# Nanobody substitutions against a bacterial anti-sigma factor antagonist

The surface in question is a mostly helical patch, with a little adjoining loop, on a bacterial anti-sigma factor antagonist. The binder is a nanobody. Every structure and outcome here comes from a predictive model, and no binding was measured.

Target: MQMRSFWDQDVYVIELAGKLMGGPDSEGFHSQVKEAVQRGGRNVIVDLRGVDWLNSWGVGLLVSAYTTIKNSGGQLALVGCSPKVMTVFKMTRFDSVFIFADSVTGAVSKF

Starting nanobody: EVQLVESGGGLVQAGGSLRLSCVASGIIHSDYFHAWYRQPPGNERDWVATIFQEFKLAADSVKGRFTVSRDNAKNTLYLQMNSLEPEDTATYYCWDLKSDIWGQGTLVTVSS

Here is the predicted structure of the unmutated complex.
């Protein structure tokens, strides 16, 4: 899994590419989320448009990020969730946890 | 094939507590979503709580009063219901996302 992060104004963006499956990459992802919060990030975007595979452990990473960000008083948006993933979140009411958008610009407008 | 059987419902006075159980006959996977829903008499099913791995969500109407949990060794989901109110009266169902299977329901009646 490739990961790139940067600030876009007052929004912290974490771009992911490849497979989001948990495992060895989970520490790196958790560290980036913690760093965003430590550096004053209140609004965090995880960009999933480059992710070509996501399993239940990958979903667990996203929910864990929500918990970390929420505990600091922030908000998390997901960009590029597939319709299948969106349906799962809606049926489980995890859609109340995340902000969803098709683009980074769209996510920023929803904070 | 997974079958789900809810139990633990009954008549309880307002302010009381009940613990619902949902026993699965097949393997339930902790890496899938499981939920409790309820259907008040004459109404549609409403979401109550969801569990996924270690993460839990509850509807605002029951937040702080109801807690969902899972015992993987027993293939059992639980719903601990505290501070029950007459508005909590409903048939409670458990649900497994992977199989899209519902249990038969267990009736909870909360009297004032």
């Amino acid at each position: 899994m490739q990961m790139r992060s940067f600030w876009d104004q007052d929004v912290y963006v974490i771009e992911l590419a490849g497979k989001l499956m948990g495992g060895p990459d989970s520490e790196g992802f958790h560290s980036q989320v913690k760093e965003a919060v430590q550096r004053g990030g209140r609004n965090v975007i995880v960009d999933l448009r480059g992710v070509d595979w996501l399993n239940s452990w990958g979903v667990g990473l996203l929910v864990s990020a929500y918990t970390t960000i929420k505990n600091s008083g922030g908000q998390l948006a997901l960009v590029g969730c597939s319709p299948k993933v969106m349906t799962v979140f809606k049926m489980t009411r995890f859609d109340s946890v995340f902000i969803f958008a098709d683009s980074v610009t769209g996510a920023v407008s929803k904070f | 094939e997974v079958q789900l059987v809810e139990s633990g419902g009954g008549l309880v006075q307002a302010g009381g507590s009940l613990r619902l159980s949902c026993v699965a006959s097949g393997i339930i996977h902790s890496d899938y979503f499981h939920a409790w829903y309820r259907q008040p008499p004459g109404n549609e099913r409403d979401w109550v709580a969801t569990i996924f791995q270690e993460f839990k969500l509850a509807a605002d109407s029951v937040k702080g009063r109801f807690t969902v949990s899972r015992d993987n060794a027993k293939n059992t989901l639980y719903l601990q219901m505290n501070s029950l109110e007459p508005e909590d009266t409903a048939t409670y169902y458990c649900w497994d996302l992977k199989s899209d299977i519902w249990g038969q329901g267990t009736l909870v009646t909360v009297s004032s």

Residues are numbered sequentially along each chain, without an antibody numbering scheme. Substitutions are always in the binder, and each candidate is built on the running best and compared with it.

## F33I/K98E

Q: The starting design cannot be placed reliably on the target, so its contacts are unknown. What follows from F33I in CDR1 and K98E in CDR3?

A: The pair is predicted to boost binding greatly and becomes the running best. I33 lies against target S56, V59 and T92 and makes a backbone hydrogen bond with S56. E98 hydrogen-bonds to target S56, including its backbone. A compact hydrophobe and a hydrogen-bond acceptor plausibly suit this spot, though their contributions cannot be separated.

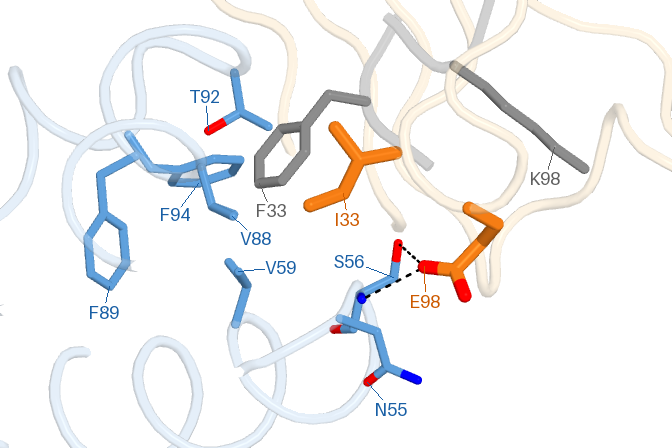
F33I/K98E near target S56, V59 and T92, with old side chains gray, new ones orange and target residues blue. The close-ups each come from a single predicted structure, whose polar contacts are dashed; a bond that most other predictions lack is treated as absent in the text.

## E54D/F55L

Q: In CDR2, E54 has no lasting target contact and F55 rests on target V63. How does E54D/F55L compare?

A: It scores below the running best. D54 also stays clear of the target, while L55 reaches target V63 and F94. Binder I33 gains target F94, but binder F52 loses target V59. Leucine may support the neighboring packing less well than a ring does.

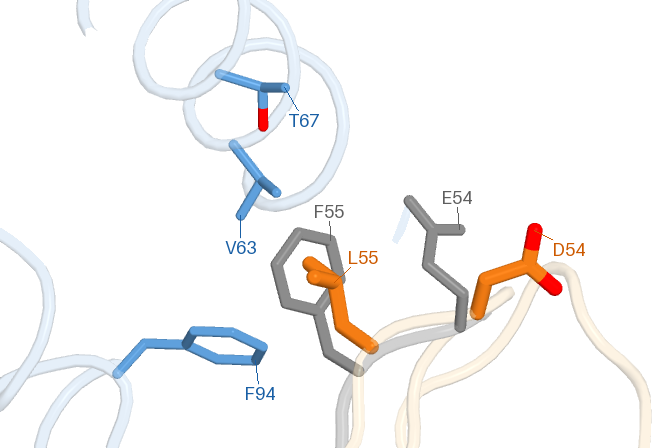
E54D/F55L with target V63, T67 and F94.

## L57S/L97N

Q: L57 in CDR2 meets target F94 and V97, and L97 in CDR3 meets target V88. What if both become polar?

A: Predicted binding drops sharply, and the model no longer settles on a binding position. Serine and asparagine probably cover these nonpolar residues poorly, but either could be responsible.

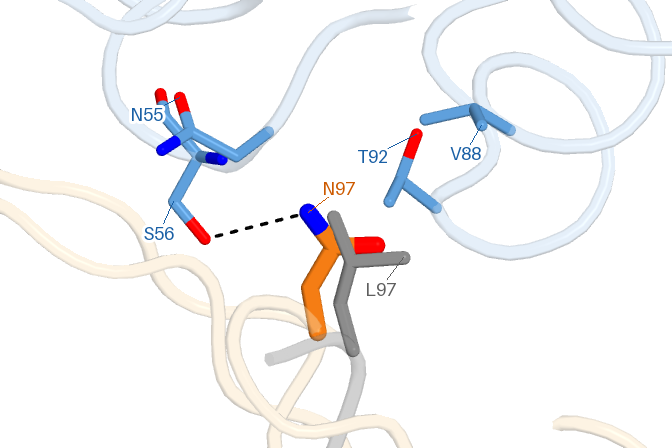
L97N with target N55, S56, V88 and T92.

## T50L/L57Q

Q: T50 in CDR2 touches target T92 and hydrogen-bonds to its backbone, while L57 covers target F94 and V97. What does T50L/L57Q do?

A: The candidate scores far below the running best, with no dependable placement. Leucine lacks threonine's hydroxyl, and glutamine brings an amide to an oily surface. Both are plausible costs.

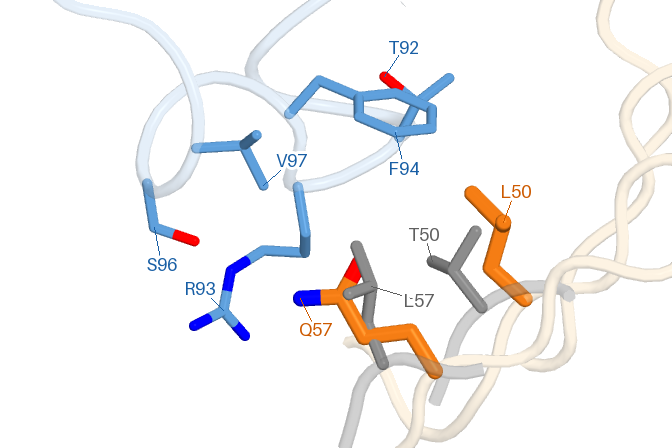
T50L/L57Q near target T92, F94 and V97.

## D31Y/F55V

Q: D31 in CDR1 only grazes target S56, and F55 contacts target V63. How does a larger residue at 31 and a smaller one at 55 fare?

A: This combination is predicted to diminish binding greatly. Y31 picks up target W57, and V55 touches target F94 instead of V63. Binder F52 loses target S56 and V59. The new tyrosine contact apparently cannot offset the looser CDR2 packing.

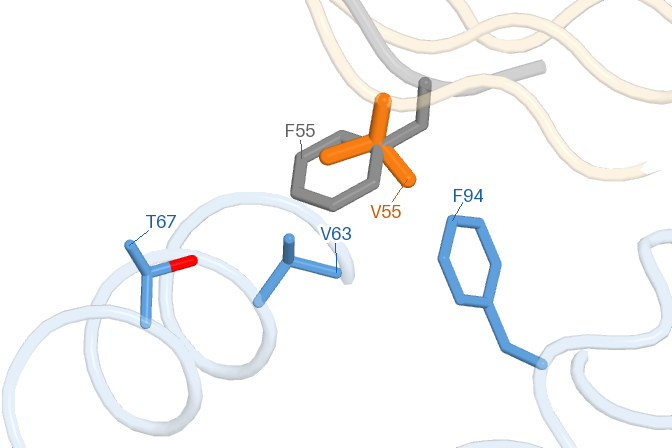
F55V with target V63, T67 and F94.

## T50Y/L57V

Q: T50 bonds to the backbone of target T92, and L57 sits against target F94 and V97. What happens with tyrosine and valine there?

A: The result falls far below the running best, and its position on the target is uncertain. Tyrosine has a hydroxyl but may be too long to use it as threonine does. Valine stays hydrophobic but has less reach than leucine.

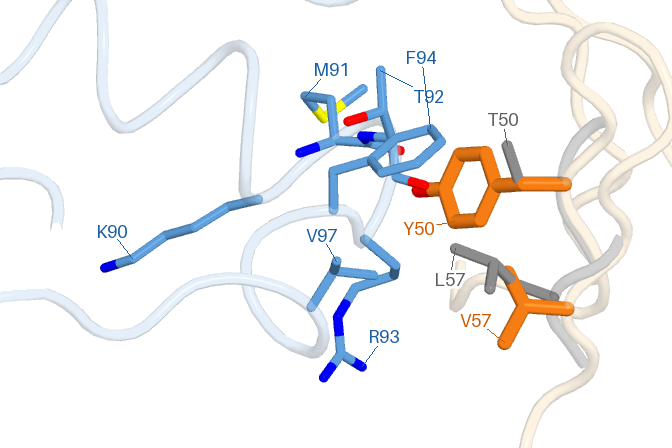
T50Y/L57V laid onto the earlier design's pose, near target T92, F94 and V97.

## D31T/Y32N

Q: D31 and Y32 in CDR1 each just brush target S56. What is the effect of D31T/Y32N?

A: The model predicts much weaker binding. Both new residues still skim target S56, and binder F52 loses target V59. These small contact changes do little to explain so large a drop.

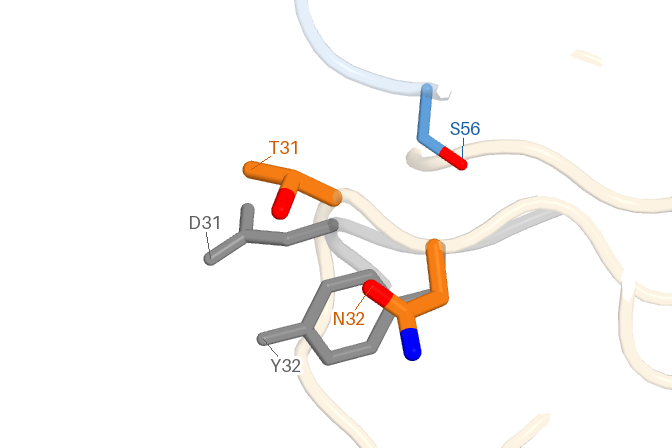
D31T/Y32N beside target S56.

## T50V/L57Y

Q: Valine resembles T50, which bonds to target T92, and tyrosine is bulkier than L57, which touches target F94 and V97. How does this pairing score?

A: It scores far below the running best and cannot be placed with confidence. Valine keeps threonine's shape without its hydroxyl, which hints that the hydrogen bond matters. However, position 57 changes in every candidate that alters 50, so crowding by tyrosine is another possibility.

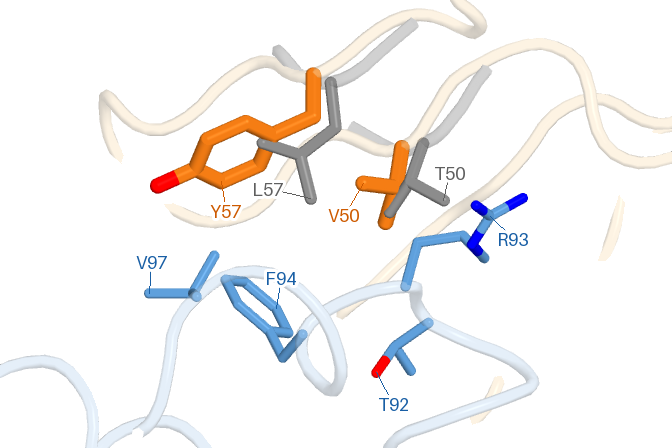
T50V/L57Y near target T92, F94 and V97.

## Y32N/E98R

Q: Y32 lightly touches target S56, and E98 hydrogen-bonds to it. What comes of Y32N together with a charge reversal at 98?

A: Predicted binding is greatly diminished, and no reliable complex emerges. Arginine cannot accept hydrogen bonds as a carboxylate does, and the starting design, with lysine here, also lacks a settled position. Y32N appeared in another large drop, though, so it may share the blame.

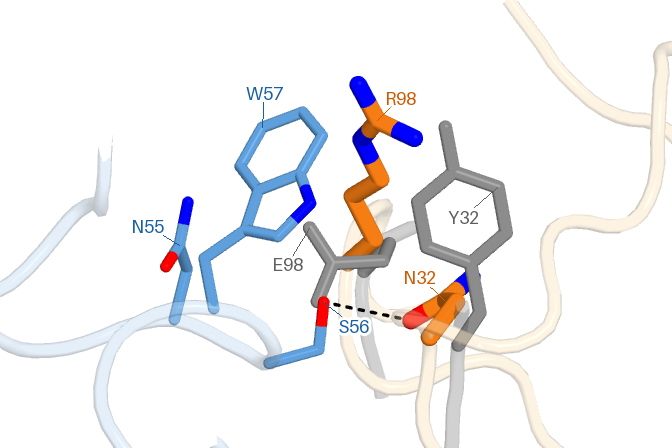
Y32N/E98R near target N55, S56 and W57.

## I33R/F52I

Q: I33 contacts target S56, V59 and T92, while F52 in CDR2 spans target S56, V59, G60 and F94. How does I33R/F52I do?

A: It scores below the running best. R33 touches and hydrogen-bonds to target S56 but gives up V59 and T92. I52 trades target G60 for T92. Binder F55 gains target G60 and S64, and binder L97 gains target S56. The interface rearranges, but probably misses isoleucine's nonpolar packing at 33, the flat ring at 52, or both.

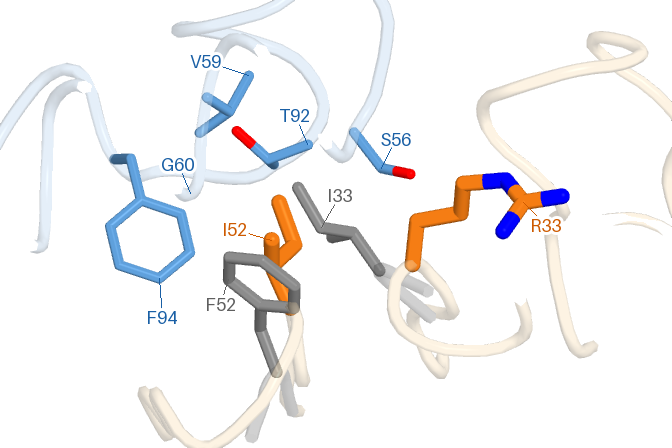
I33R/F52I among target S56, V59, G60, T92 and F94.

## F55W/W95I

Q: F55 leans on target V63, and W95 in CDR3 covers target M91 and T92. What if the first grows and the second shrinks?

A: A large loss of binding is predicted, leaving the nanobody without a well-defined position. Isoleucine offers much less surface than tryptophan, and the larger ring at 55 may also fit poorly.

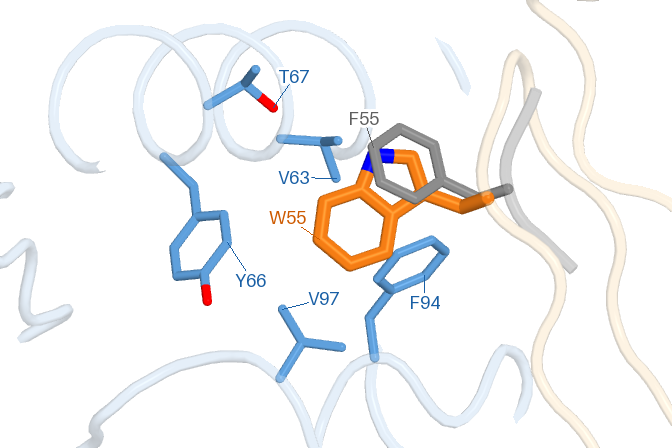
F55W near target V63, Y66, T67 and F94.

## Y32F/W95F

Q: Y32 is at the fringe of target S56, and W95 lies on target M91 and T92. What does phenylalanine at both positions give?

A: The candidate lands far below the running best, and its placement is unreliable. Both residues remain aromatic, so a ring alone is not enough. W95 has the more substantial contact, making its lost bulk the likelier cause.

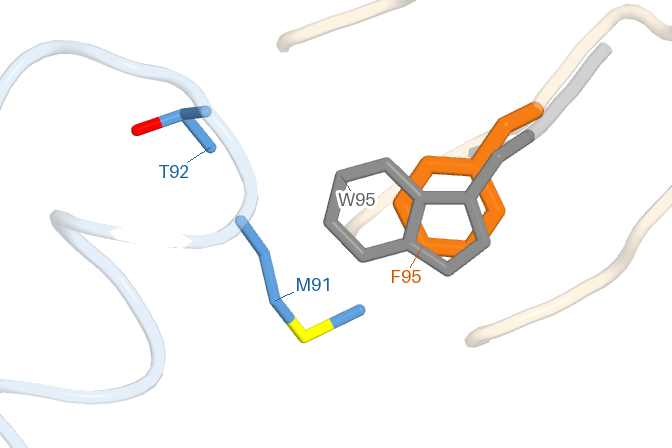
W95F with target M91 and T92.

## D31T/Y32V

Q: D31 and Y32 make only glancing contact with target S56. What happens when D31T is paired with valine at 32?

A: It scores about level with the running best, which is retained. Both residues still graze target S56, and binder L97 gains target N55. This candidate differs from D31T/Y32N only at 32, so valine suits that position better than asparagine here. A nonpolar side chain may help the loop hold its shape.

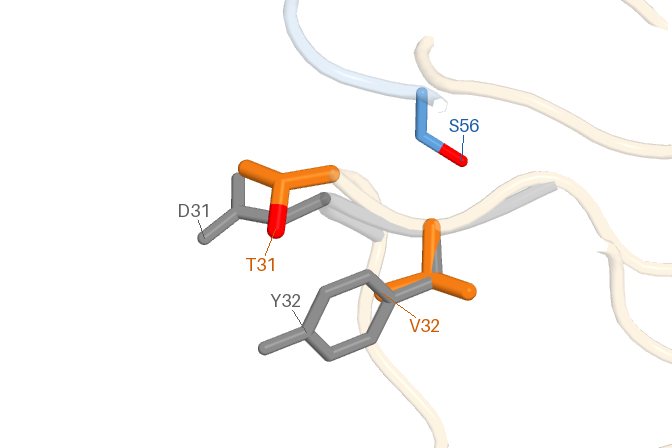
D31T/Y32V beside target S56.

## D31N/E98D

Q: D31 brushes target S56, and E98 hydrogen-bonds to that serine and its backbone. What follows from removing the charge at 31 and shortening 98?

A: These substitutions are predicted to boost binding, and both carry forward into the new running best. N31 remains marginal to target S56. D98 keeps the hydrogen bonds and also nestles against target N55 and S56. The shorter acid probably fits more snugly, although N31 may contribute.

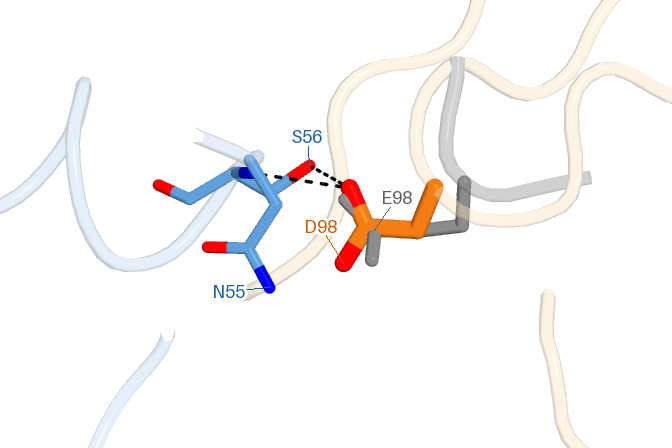
E98D with target N55 and S56.

## F52L/D98E

Q: F52 now covers target V59, G60 and F94, while D98 touches target N55 and bonds to S56. How does F52L fare with glutamate restored at 98?

A: The pair scores below the running best. L52 keeps those partners and adds target V63. E98 retains its hydrogen bonds and contact with target S56 but loses N55. That loss fits a preference for aspartate, though removing the ring at 52 could also matter.

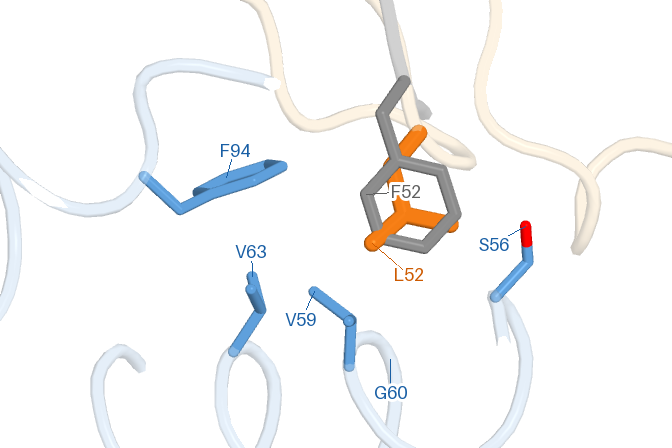
F52L near target V59, G60, V63 and F94.

## F55L/D98E

Q: F55 now touches target V63 and F94, and D98 engages target N55 and S56. What does F55L/D98E do?

A: It is predicted to diminish binding greatly. L55 loses target V63, and E98 keeps only its hydrogen bond to the backbone of target S56. Binder I33 gains target F94, while binder F52 loses target V59, as with the earlier F55L. Since F52L/D98E loses less, leucine seems more costly at 55 than at 52.

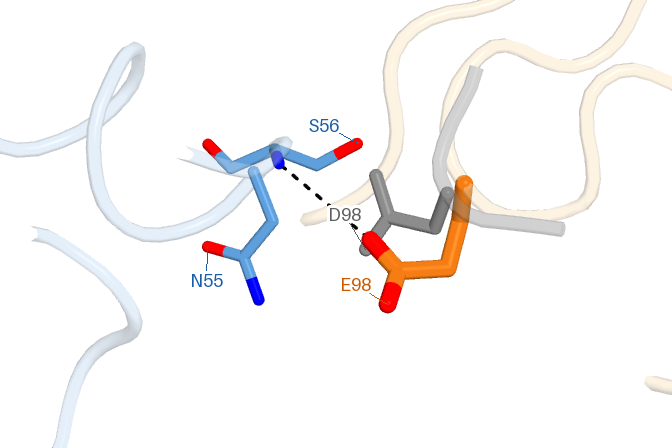
D98E with target N55 and S56.

## The overall best design

The best design comes from the D31N/E98D candidate and differs from the start by D31N/F33I/K98D. It scores far above the starting nanobody, and its predicted interface is confident.

Final nanobody: EVQLVESGGGLVQAGGSLRLSCVASGIIHSNYIHAWYRQPPGNERDWVATIFQEFKLAADSVKGRFTVSRDNAKNTLYLQMNSLEPEDTATYYCWDLDSDIWGQGTLVTVSS

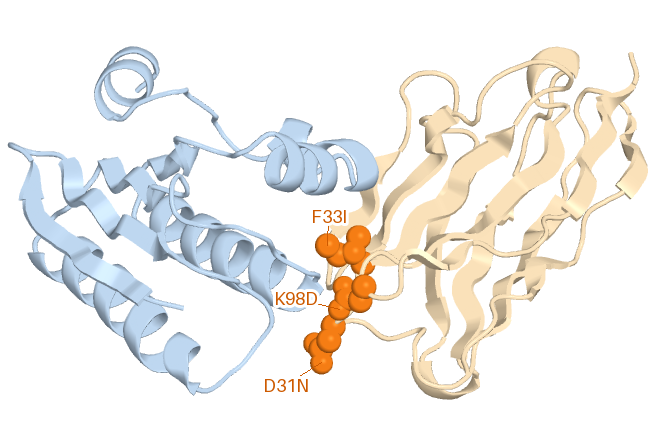
The whole final complex, with the target pale blue, the binder pale orange and side chains that differ from the start as orange spheres.

## What this target wants

The predictions favor broad hydrophobic coverage of the target's helices. Binder I33 covers target V59 and T92, and the rings of binder F52 and F55 cover target V59, G60, V63 and F94. Binder L57 meets target F94 and V97, binder L97 meets target V88, and binder W95 lies over target M91 and T92.

They also favor well-placed hydrogen bonds: a short acid at binder 98 facing target N55 and S56, and a small hydroxyl residue at binder 50 for the backbone of target T92. The framework adds contacts that no candidate tests. Binder Y37 bonds to the backbone of target M91, binder W102 rests on M91, and binder W47 lies against target R93.

Binder positions 31 and 32 allow some variation, but asparagine at 32 is disfavored. The predictions also discourage positive charge at 33 or 98, smaller side chains at 52, 55 or 95, and polar ones at 57 or 97. Because substitutions come in pairs, most of these single-position preferences remain inferences.